The surface in play is a patch of strands and neighbouring loops on a heat shock protein from Puniceibacterium sp. IMCC21224. The binder covering it is a nanobody, numbered sequentially along its chain rather than by an antibody scheme. All structures and binding changes here are computed, not measured.

Target sequence: MWRALFLCSLMLSACAADETVFSYGAGERTWELQAVNGAPFPAKVALMFPRPGRIEGQGPCNRFSAAQRVPYPWFEAGPLIVTRLSCPDQQAEAQFLDLLSRMELARVDGDRLILSVWDGDELVFILRPDD

Starting binder: QVQLQESGGGLVQSGGSLRLSCAASRNIRSLPIMGWYRQAPGNQRELVASIIKRSSTDYVDSVKGRFTISRDIAENTVYLQMNSLNPEDTAVYYCKGEGRRGGVFYDYWGKGTQVTVSS

Folding the sequences together gives this model.
Amino acid sequence: MWRALFLCSLMLSACAADETVFSYGAGERTWELQAVNGAPFPAKVALMFPRPGRIEGQGPCNRFSAAQRVPYPWFEAGPLIVTRLSCPDQQAEAQFLDLLSRMELARVDGDRLILSVWDGDELVFILRPDD
Amino acid sequence: QVQLQESGGGLVQSGGSLRLSCAASRNIRSLPIMGWYRQAPGNQRELVASIIKRSSTDYVDSVKGRFTISRDIAENTVYLQMNSLNPEDTAVYYCKGEGRRGGVFYDYWGKGTQVTVSS
């Protein structure tokens, strides 16, 4: 059973509460990839949640986007849409996008965003200072 | 199916402590999210504490600093240590486990254990 934030159920008005990571501290902020499995990542990656249900980001070569519609603290990137630029860091970018596509859990903990798989890979992002 | 069984509830004086346990019938690695909920008479069931994986915890504000959730994966058990109890903590406490497989979400609930805090 999913917990939904039904703020207006007794009022009979249509209230839609966002249950995604957007509403749990990640929304409208820029998250910079700090570490993969505890080690610094060798390329610049930014991740954003510009509105409920959406992922947008910038890898070292390409912009990417996907849906993110499962409720927090679950996480799921839908099929990734990625631009088609080449650059020296394209191997690191492919590694990151593969990891992102497999993340199952999210935790927002102050200025850190942690994406993870149970008993598996972990991505740690830090809030960009001017957001 | 996973079955969850709470224990450790009871009557305690204000300022006292209790430790709740939630034993799972199967390996709780299939339940990456575990939590404790409570329901006082006439109220909706509310989240008290949750734990993701081994140690990623969250708490409702009213219990922060007083309650601690933890899990022992080898023993298939989740705990709630409750300190500095007050009468407002009186409720039935439920254990919940959340899992996901193949895009399908699974919720499992215990039957609940009564906690009563007297003045």

At the start, the binder's CDR1 and CDR2 loops lie against target P73, W74, L105 and W118, while CDR3 reaches target V70, W74 and E76. Every mutation is in the binder, and each variant is built on the best design so far and compared with it.

Problem: R54 in CDR2 forms a salt bridge with target D119. Is R54Y predicted to be a help, a hindrance or neither?

Solution: Neither, so R54 stays. The tyrosine hydrogen-bonds to target D119 and packs on W118, which may make up for the lost charge pair.

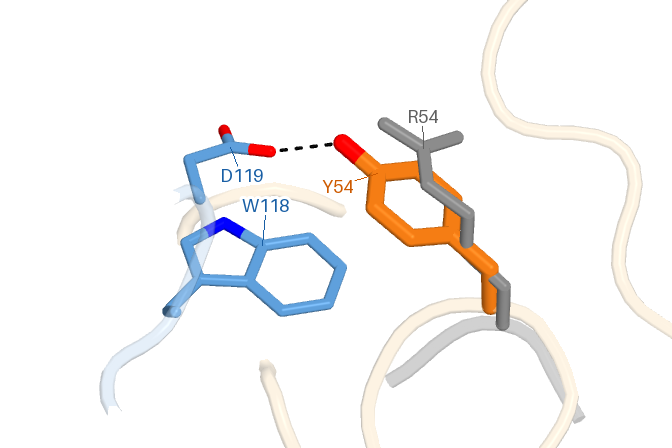
R54Y beside target W118 and D119, with the old side chain gray, the new one orange and target residues blue. In every panel, a dashed line is a polar contact in that particular model; the text follows the consensus of the predictions, so the two can differ.

Problem: In CDR3, E98 grazes target W74, and F105 packs on target V70 and W74. Do E98P and F105Y together make the modelled binder stick better?

Solution: No, predicted binding is worse, and no reliable pose emerges. Proline may distort the loop, or the added hydroxyl may suit a greasy site poorly.

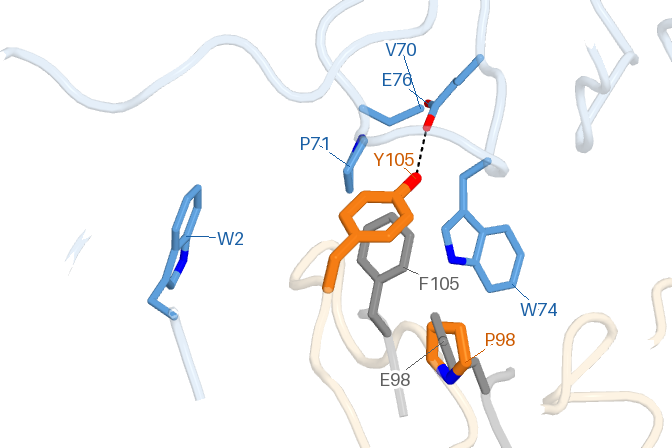
F105Y and E98P near target V70, P71, W74 and E76.

Problem: K53 in CDR2 lies against target L105, S116 and W118 and hydrogen-bonds to the V117 backbone. Is K53G a predicted improvement or a regression?

Solution: An improvement, and K53G is carried forward. Glycine only brushes target L105 and W118, so direct contacts do not explain the gain. Removing the side chain may relieve crowding or let the loop bend more comfortably.

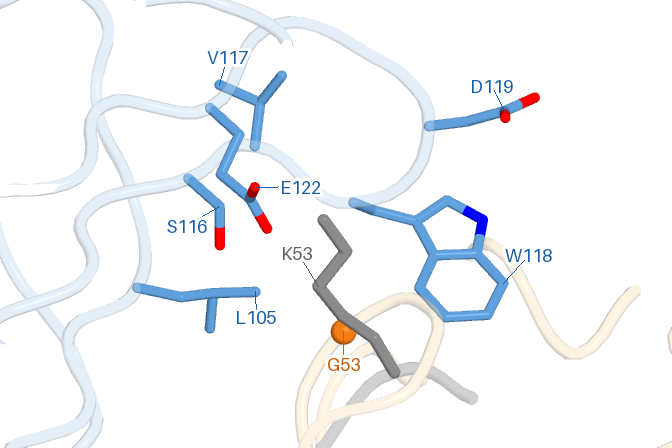
K53G beside target L105, S116, V117 and W118.

Problem: In CDR2, G53 brushes target L105 and W118, and the backbone of T57 hydrogen-bonds to target R107. Do G53Q and T57P together enhance predicted affinity?

Solution: No, they diminish it. Glutamine packs on target L105 and W118 and hydrogen-bonds to S116 and the V117 backbone. Proline keeps the bond to R107, while binder S56 trades packing on R107 for a backbone hydrogen bond. Bulk at 53 or stiffness at 57 may outweigh the added bonds.

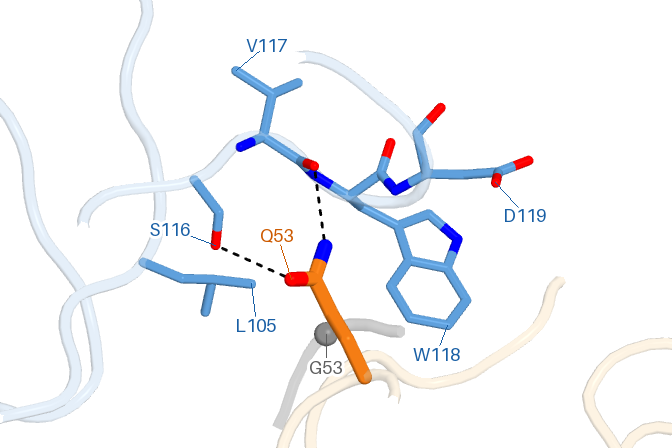
G53Q beside target L105, S116, V117 and W118.

Problem: I52 in CDR2 rests on target P73 and L105. Does I52V improve predicted binding, or is it a liability?

Solution: It is neutral, and I52 stays. Valine reaches both target residues, so isoleucine's extra carbon seems dispensable.

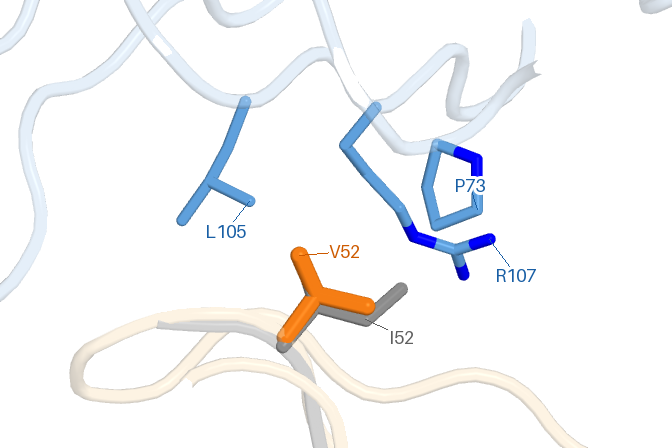
I52V near target P73, L105 and R107.

Problem: D58 in CDR2 packs on target R107 and forms a salt bridge with it, while F105 now covers target V70, P71 and W74. Which way does predicted binding move with D58S and F105L?

Solution: Downward. Serine has no lasting target contact, and leucine keeps P71 and W74 but loses V70. Binder S56 gains a hydrogen bond to R107, apparently too little to offset the lost charge pair, the lost ring or both.

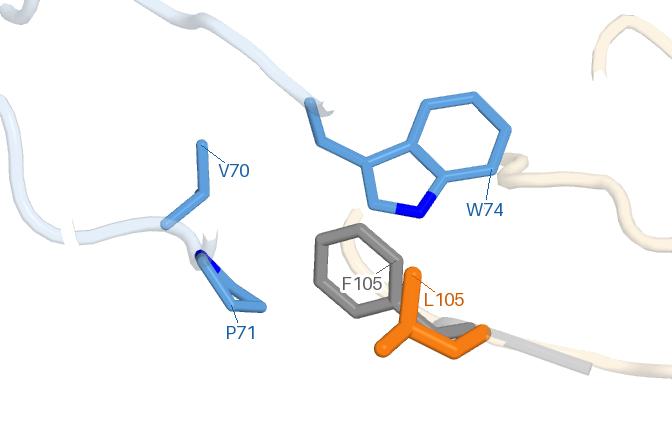
F105L beside target V70, P71 and W74.

Problem: G53 lightly touches target L105 and W118, and S56 in CDR2 packs on target R107. What is the computed verdict on G53K with S56A?

Solution: A hindrance. Lysine regains its packing on target L105 and W118 and its bond to the V117 backbone, and alanine still touches R107, but binder P32 loses L105. Undoing the helpful K53G is a likely cause, though S56A may contribute.

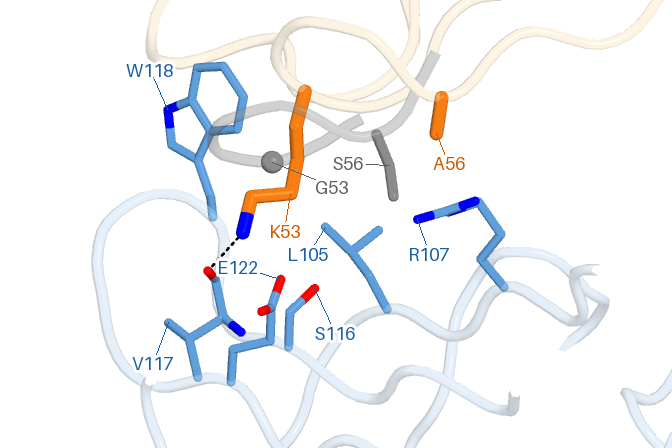
G53K and S56A near target L105, R107, V117 and W118.

Problem: I52 sits on target P73 and L105, with G53 just reaching L105 and W118. Do I52Y and G53Y make the binder stick better in the model?

Solution: No, predicted binding is far worse, with no dependable pose. Two adjacent rings may be more than this part of the interface can accommodate.

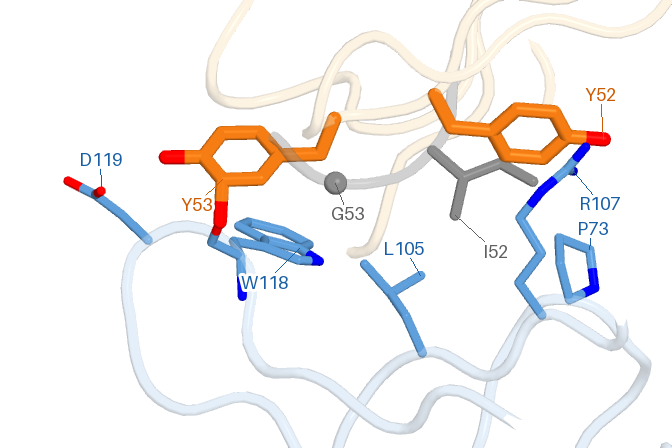
I52Y and G53Y near target P73, L105, R107 and W118.

Problem: I33 in CDR1 packs on target P73, W74 and L105, and F105 on target V70, P71 and W74. Is I33M with F105L a predicted improvement or a regression?

Solution: A large regression, and the model cannot place the binder with confidence. Both new residues are hydrophobic, which suggests that shape matters around target W74. F105L appeared in an earlier setback too, so methionine cannot take all the blame.

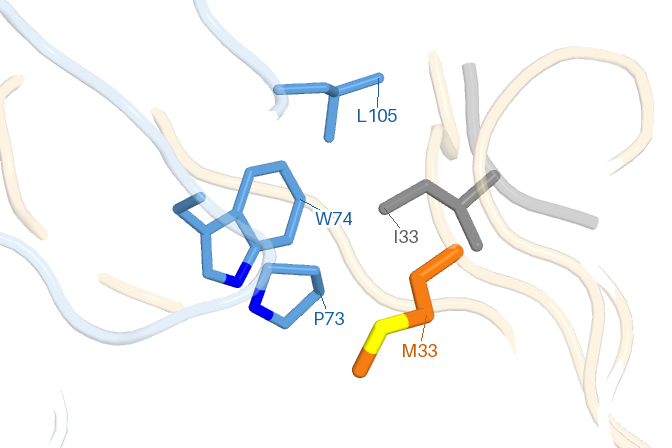
I33M beside target P73, W74 and L105.

Problem: I33 contacts target P73, W74 and L105, while G99 in CDR3 grazes W74. Does the I33T and G99V variant show enhanced predicted affinity?

Solution: No, it is greatly diminished, and the pose is uncertain. Threonine brings a hydroxyl to a nonpolar patch, and valine restricts a flexible backbone; either could be responsible.

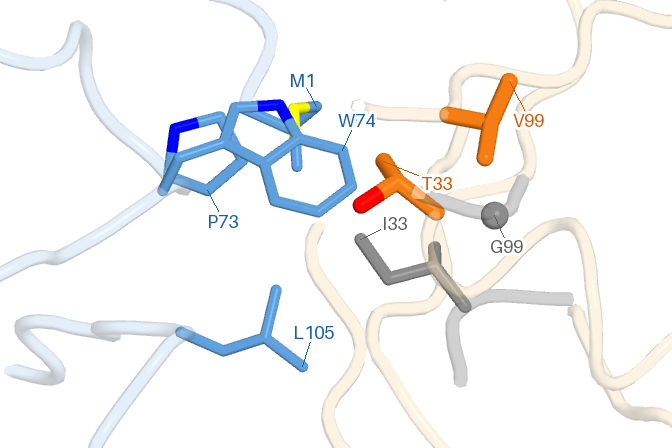
I33T and G99V near target P73, W74 and L105.

Problem: D58 pairs with target R107, and F105 lies on target V70, P71 and W74. Do D58A and F105D improve modelled binding, or are they a liability?

Solution: They are a liability, leaving no trustworthy pose. Alanine cannot form the salt bridge, and aspartate is probably costly to bury against hydrophobic side chains.

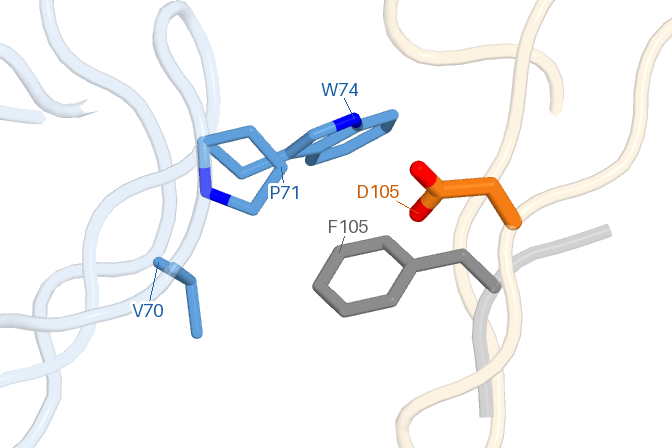
F105D near target V70, P71 and W74.

Problem: I52 packs on target P73 and L105, and S56 on target R107. In which direction do I52D and S56E move predicted binding?

Solution: Steeply downward, with no convincing pose. An acid at 56 could in principle pair with target R107, so the charge replacing a hydrophobic contact at 52 is the likelier culprit, though neither is tested alone.

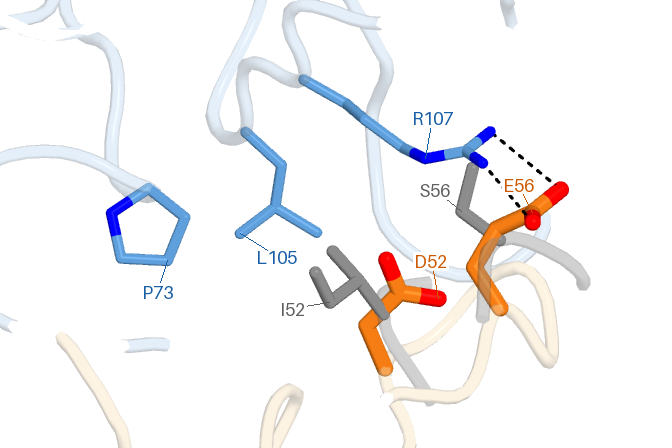
I52D and S56E near target P73, L105 and R107.

Problem: I52 touches target P73 and L105. Is its isomer, in I52L, expected to help binding, hinder it or do neither?

Solution: Neither, and I52 again stays. Leucine keeps target P73 but loses L105, suggesting that this position tolerates some variety in hydrophobic shape.

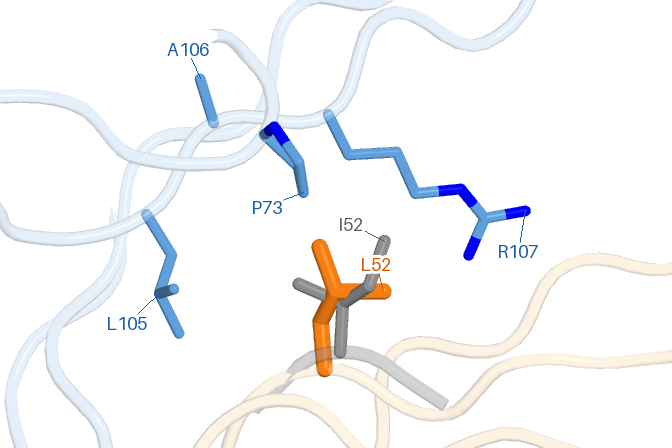
I52L near target P73, L105 and R107.

Problem: G53 makes only glancing contact with target L105 and W118. Does G53F make the modelled binder stick better?

Solution: No, predicted binding is worse, although the ring packs on target L105, S116, V117 and W118. This single mutation supports the inference that position 53 favors glycine's small size or backbone freedom over extra contacts.

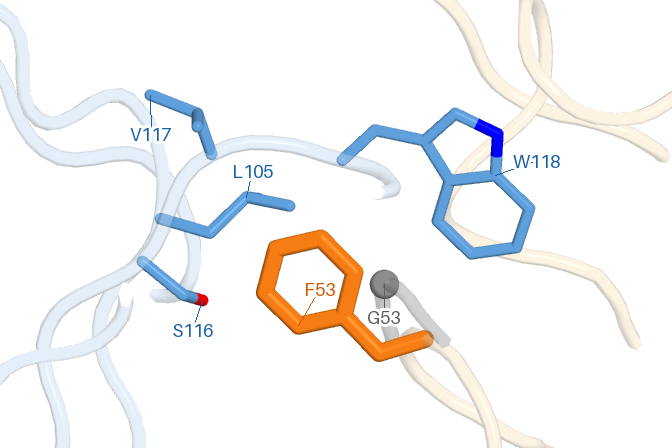
G53F beside target L105, S116, V117 and W118.

Problem: I52 rests on target P73 and L105, and F105 on target V70, P71 and W74. In computed binding, is I52F with F105M an improvement or a regression?

Solution: A regression. F52 packs on target R107 instead of P73 and L105, and methionine keeps P71 and W74 but misses V70. Both positions give up hydrophobic contacts, so either might account for the decline.

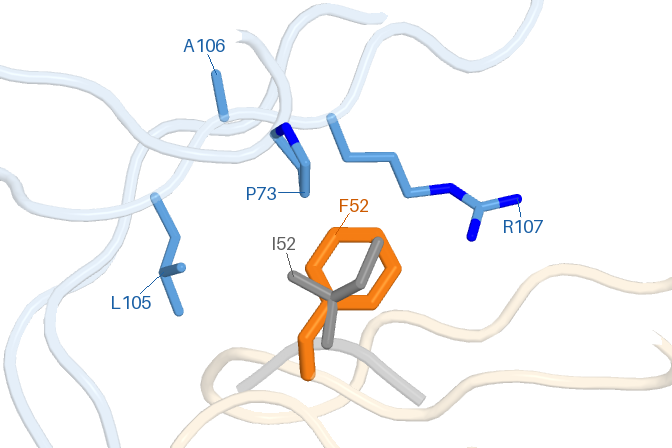
I52F near target P73, L105 and R107.

Problem: R29 in CDR1 packs on target W118 and forms a salt bridge with D119, while S56 lies against target R107. Do R29L and S56D enhance predicted affinity?

Solution: Yes, and both are carried forward. The pose shifts: D56 packs on target R107 and forms a salt bridge with it, while L29 only skims W118. Binder S30 gains packing and a hydrogen bond with W118, and framework I73 reaches target D119. Binder I33 loses P73 and L105, and T57 loses its bond to R107. The new charge pair plausibly helps, but the credit cannot be divided.

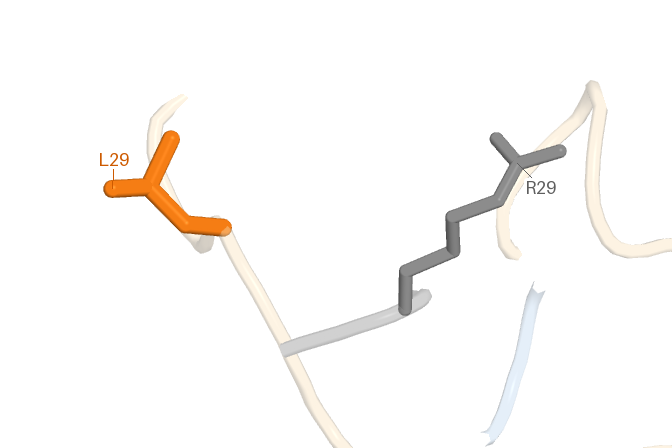
R29L, with the previous binder overlaid on the variant's pose and no target residue near enough to draw.

Problem: I52 packs on target P73 and L105, while D58 now has no stable target contact. Do I52F and D58S improve predicted binding, or are they a liability?

Solution: They improve it, and both are kept. The pose moves again, with F52 packing on target P73 and R107 and S58 just brushing R107. Binder P32 gains target E104, I33 regains L105 and S55 hydrogen-bonds to E122, while binder R71 loses contact with W118.

Each mutation appeared earlier in a losing pair, but with a change at F105 and before S56D. With D56 now engaging target R107, D58 may be expendable, and the ring may fit the shifted pose better.

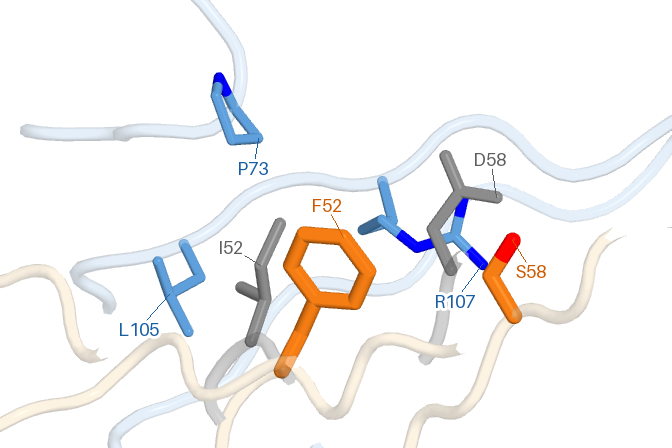
I52F and D58S near target P73, L105 and R107.

Problem: G53 now skims target L105, S116, V117 and W118, and the T57 backbone again hydrogen-bonds to R107. Which way does predicted binding go with G53F and T57D?

Solution: Sharply downward, without a reliable pose. G53F was already unfavorable alone, so crowding is a reasonable inference; the part played by T57D is unknown.

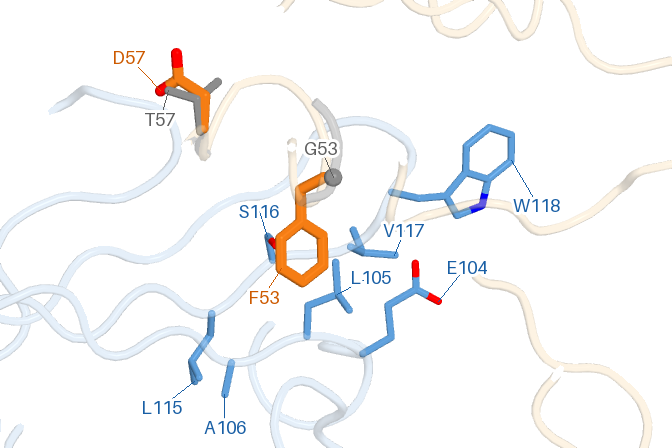
G53F and T57D, overlaid on the earlier design's pose, near target L105, S116, V117 and W118.

The best design overall carries R29L, I52F, K53G, S56D and D58S. It is predicted to bind far better than the starting binder, with moderate confidence in the modelled interface.

Final binder: QVQLQESGGGLVQSGGSLRLSCAASRNILSLPIMGWYRQAPGNQRELVASIFGRSDTSYVDSVKGRFTISRDIAENTVYLQMNSLNPEDTAVYYCKGEGRRGGVFYDYWGKGTQVTVSS

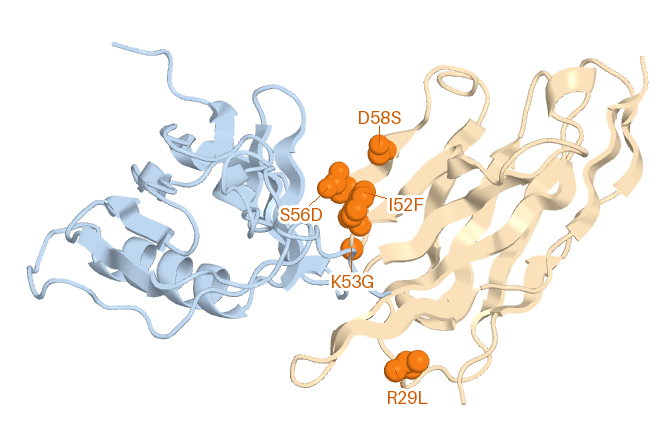
The final complex, with the target pale blue, the binder pale orange and side chains that differ from the start as orange spheres.

The predictions favor hydrophobic cover for target P71, P73, W74, L105 and W118, supplied by binder P32, I33, F52, framework I73 and F105. Every variant that changes I33 or F105 fares worse, although always with a second mutation present. Position 52 accepts several nonpolar side chains, with phenylalanine succeeding alongside D58S in the shifted pose. Position 53 is best left as glycine.

Around that core, the favored design offers matching charges: binder D56 for target R107, and binder R100 for target E76. Hydrogen bonds run from binder S30 to target W118, R54 to the D119 backbone, S55 to E122 and the T57 backbone to R107. The original salt bridges to D119 appear replaceable. The predictions argue against bulk at 53 and, less directly, against charged or polar side chains at 33, 52 and 105, where the binder meets the target's hydrophobic patch.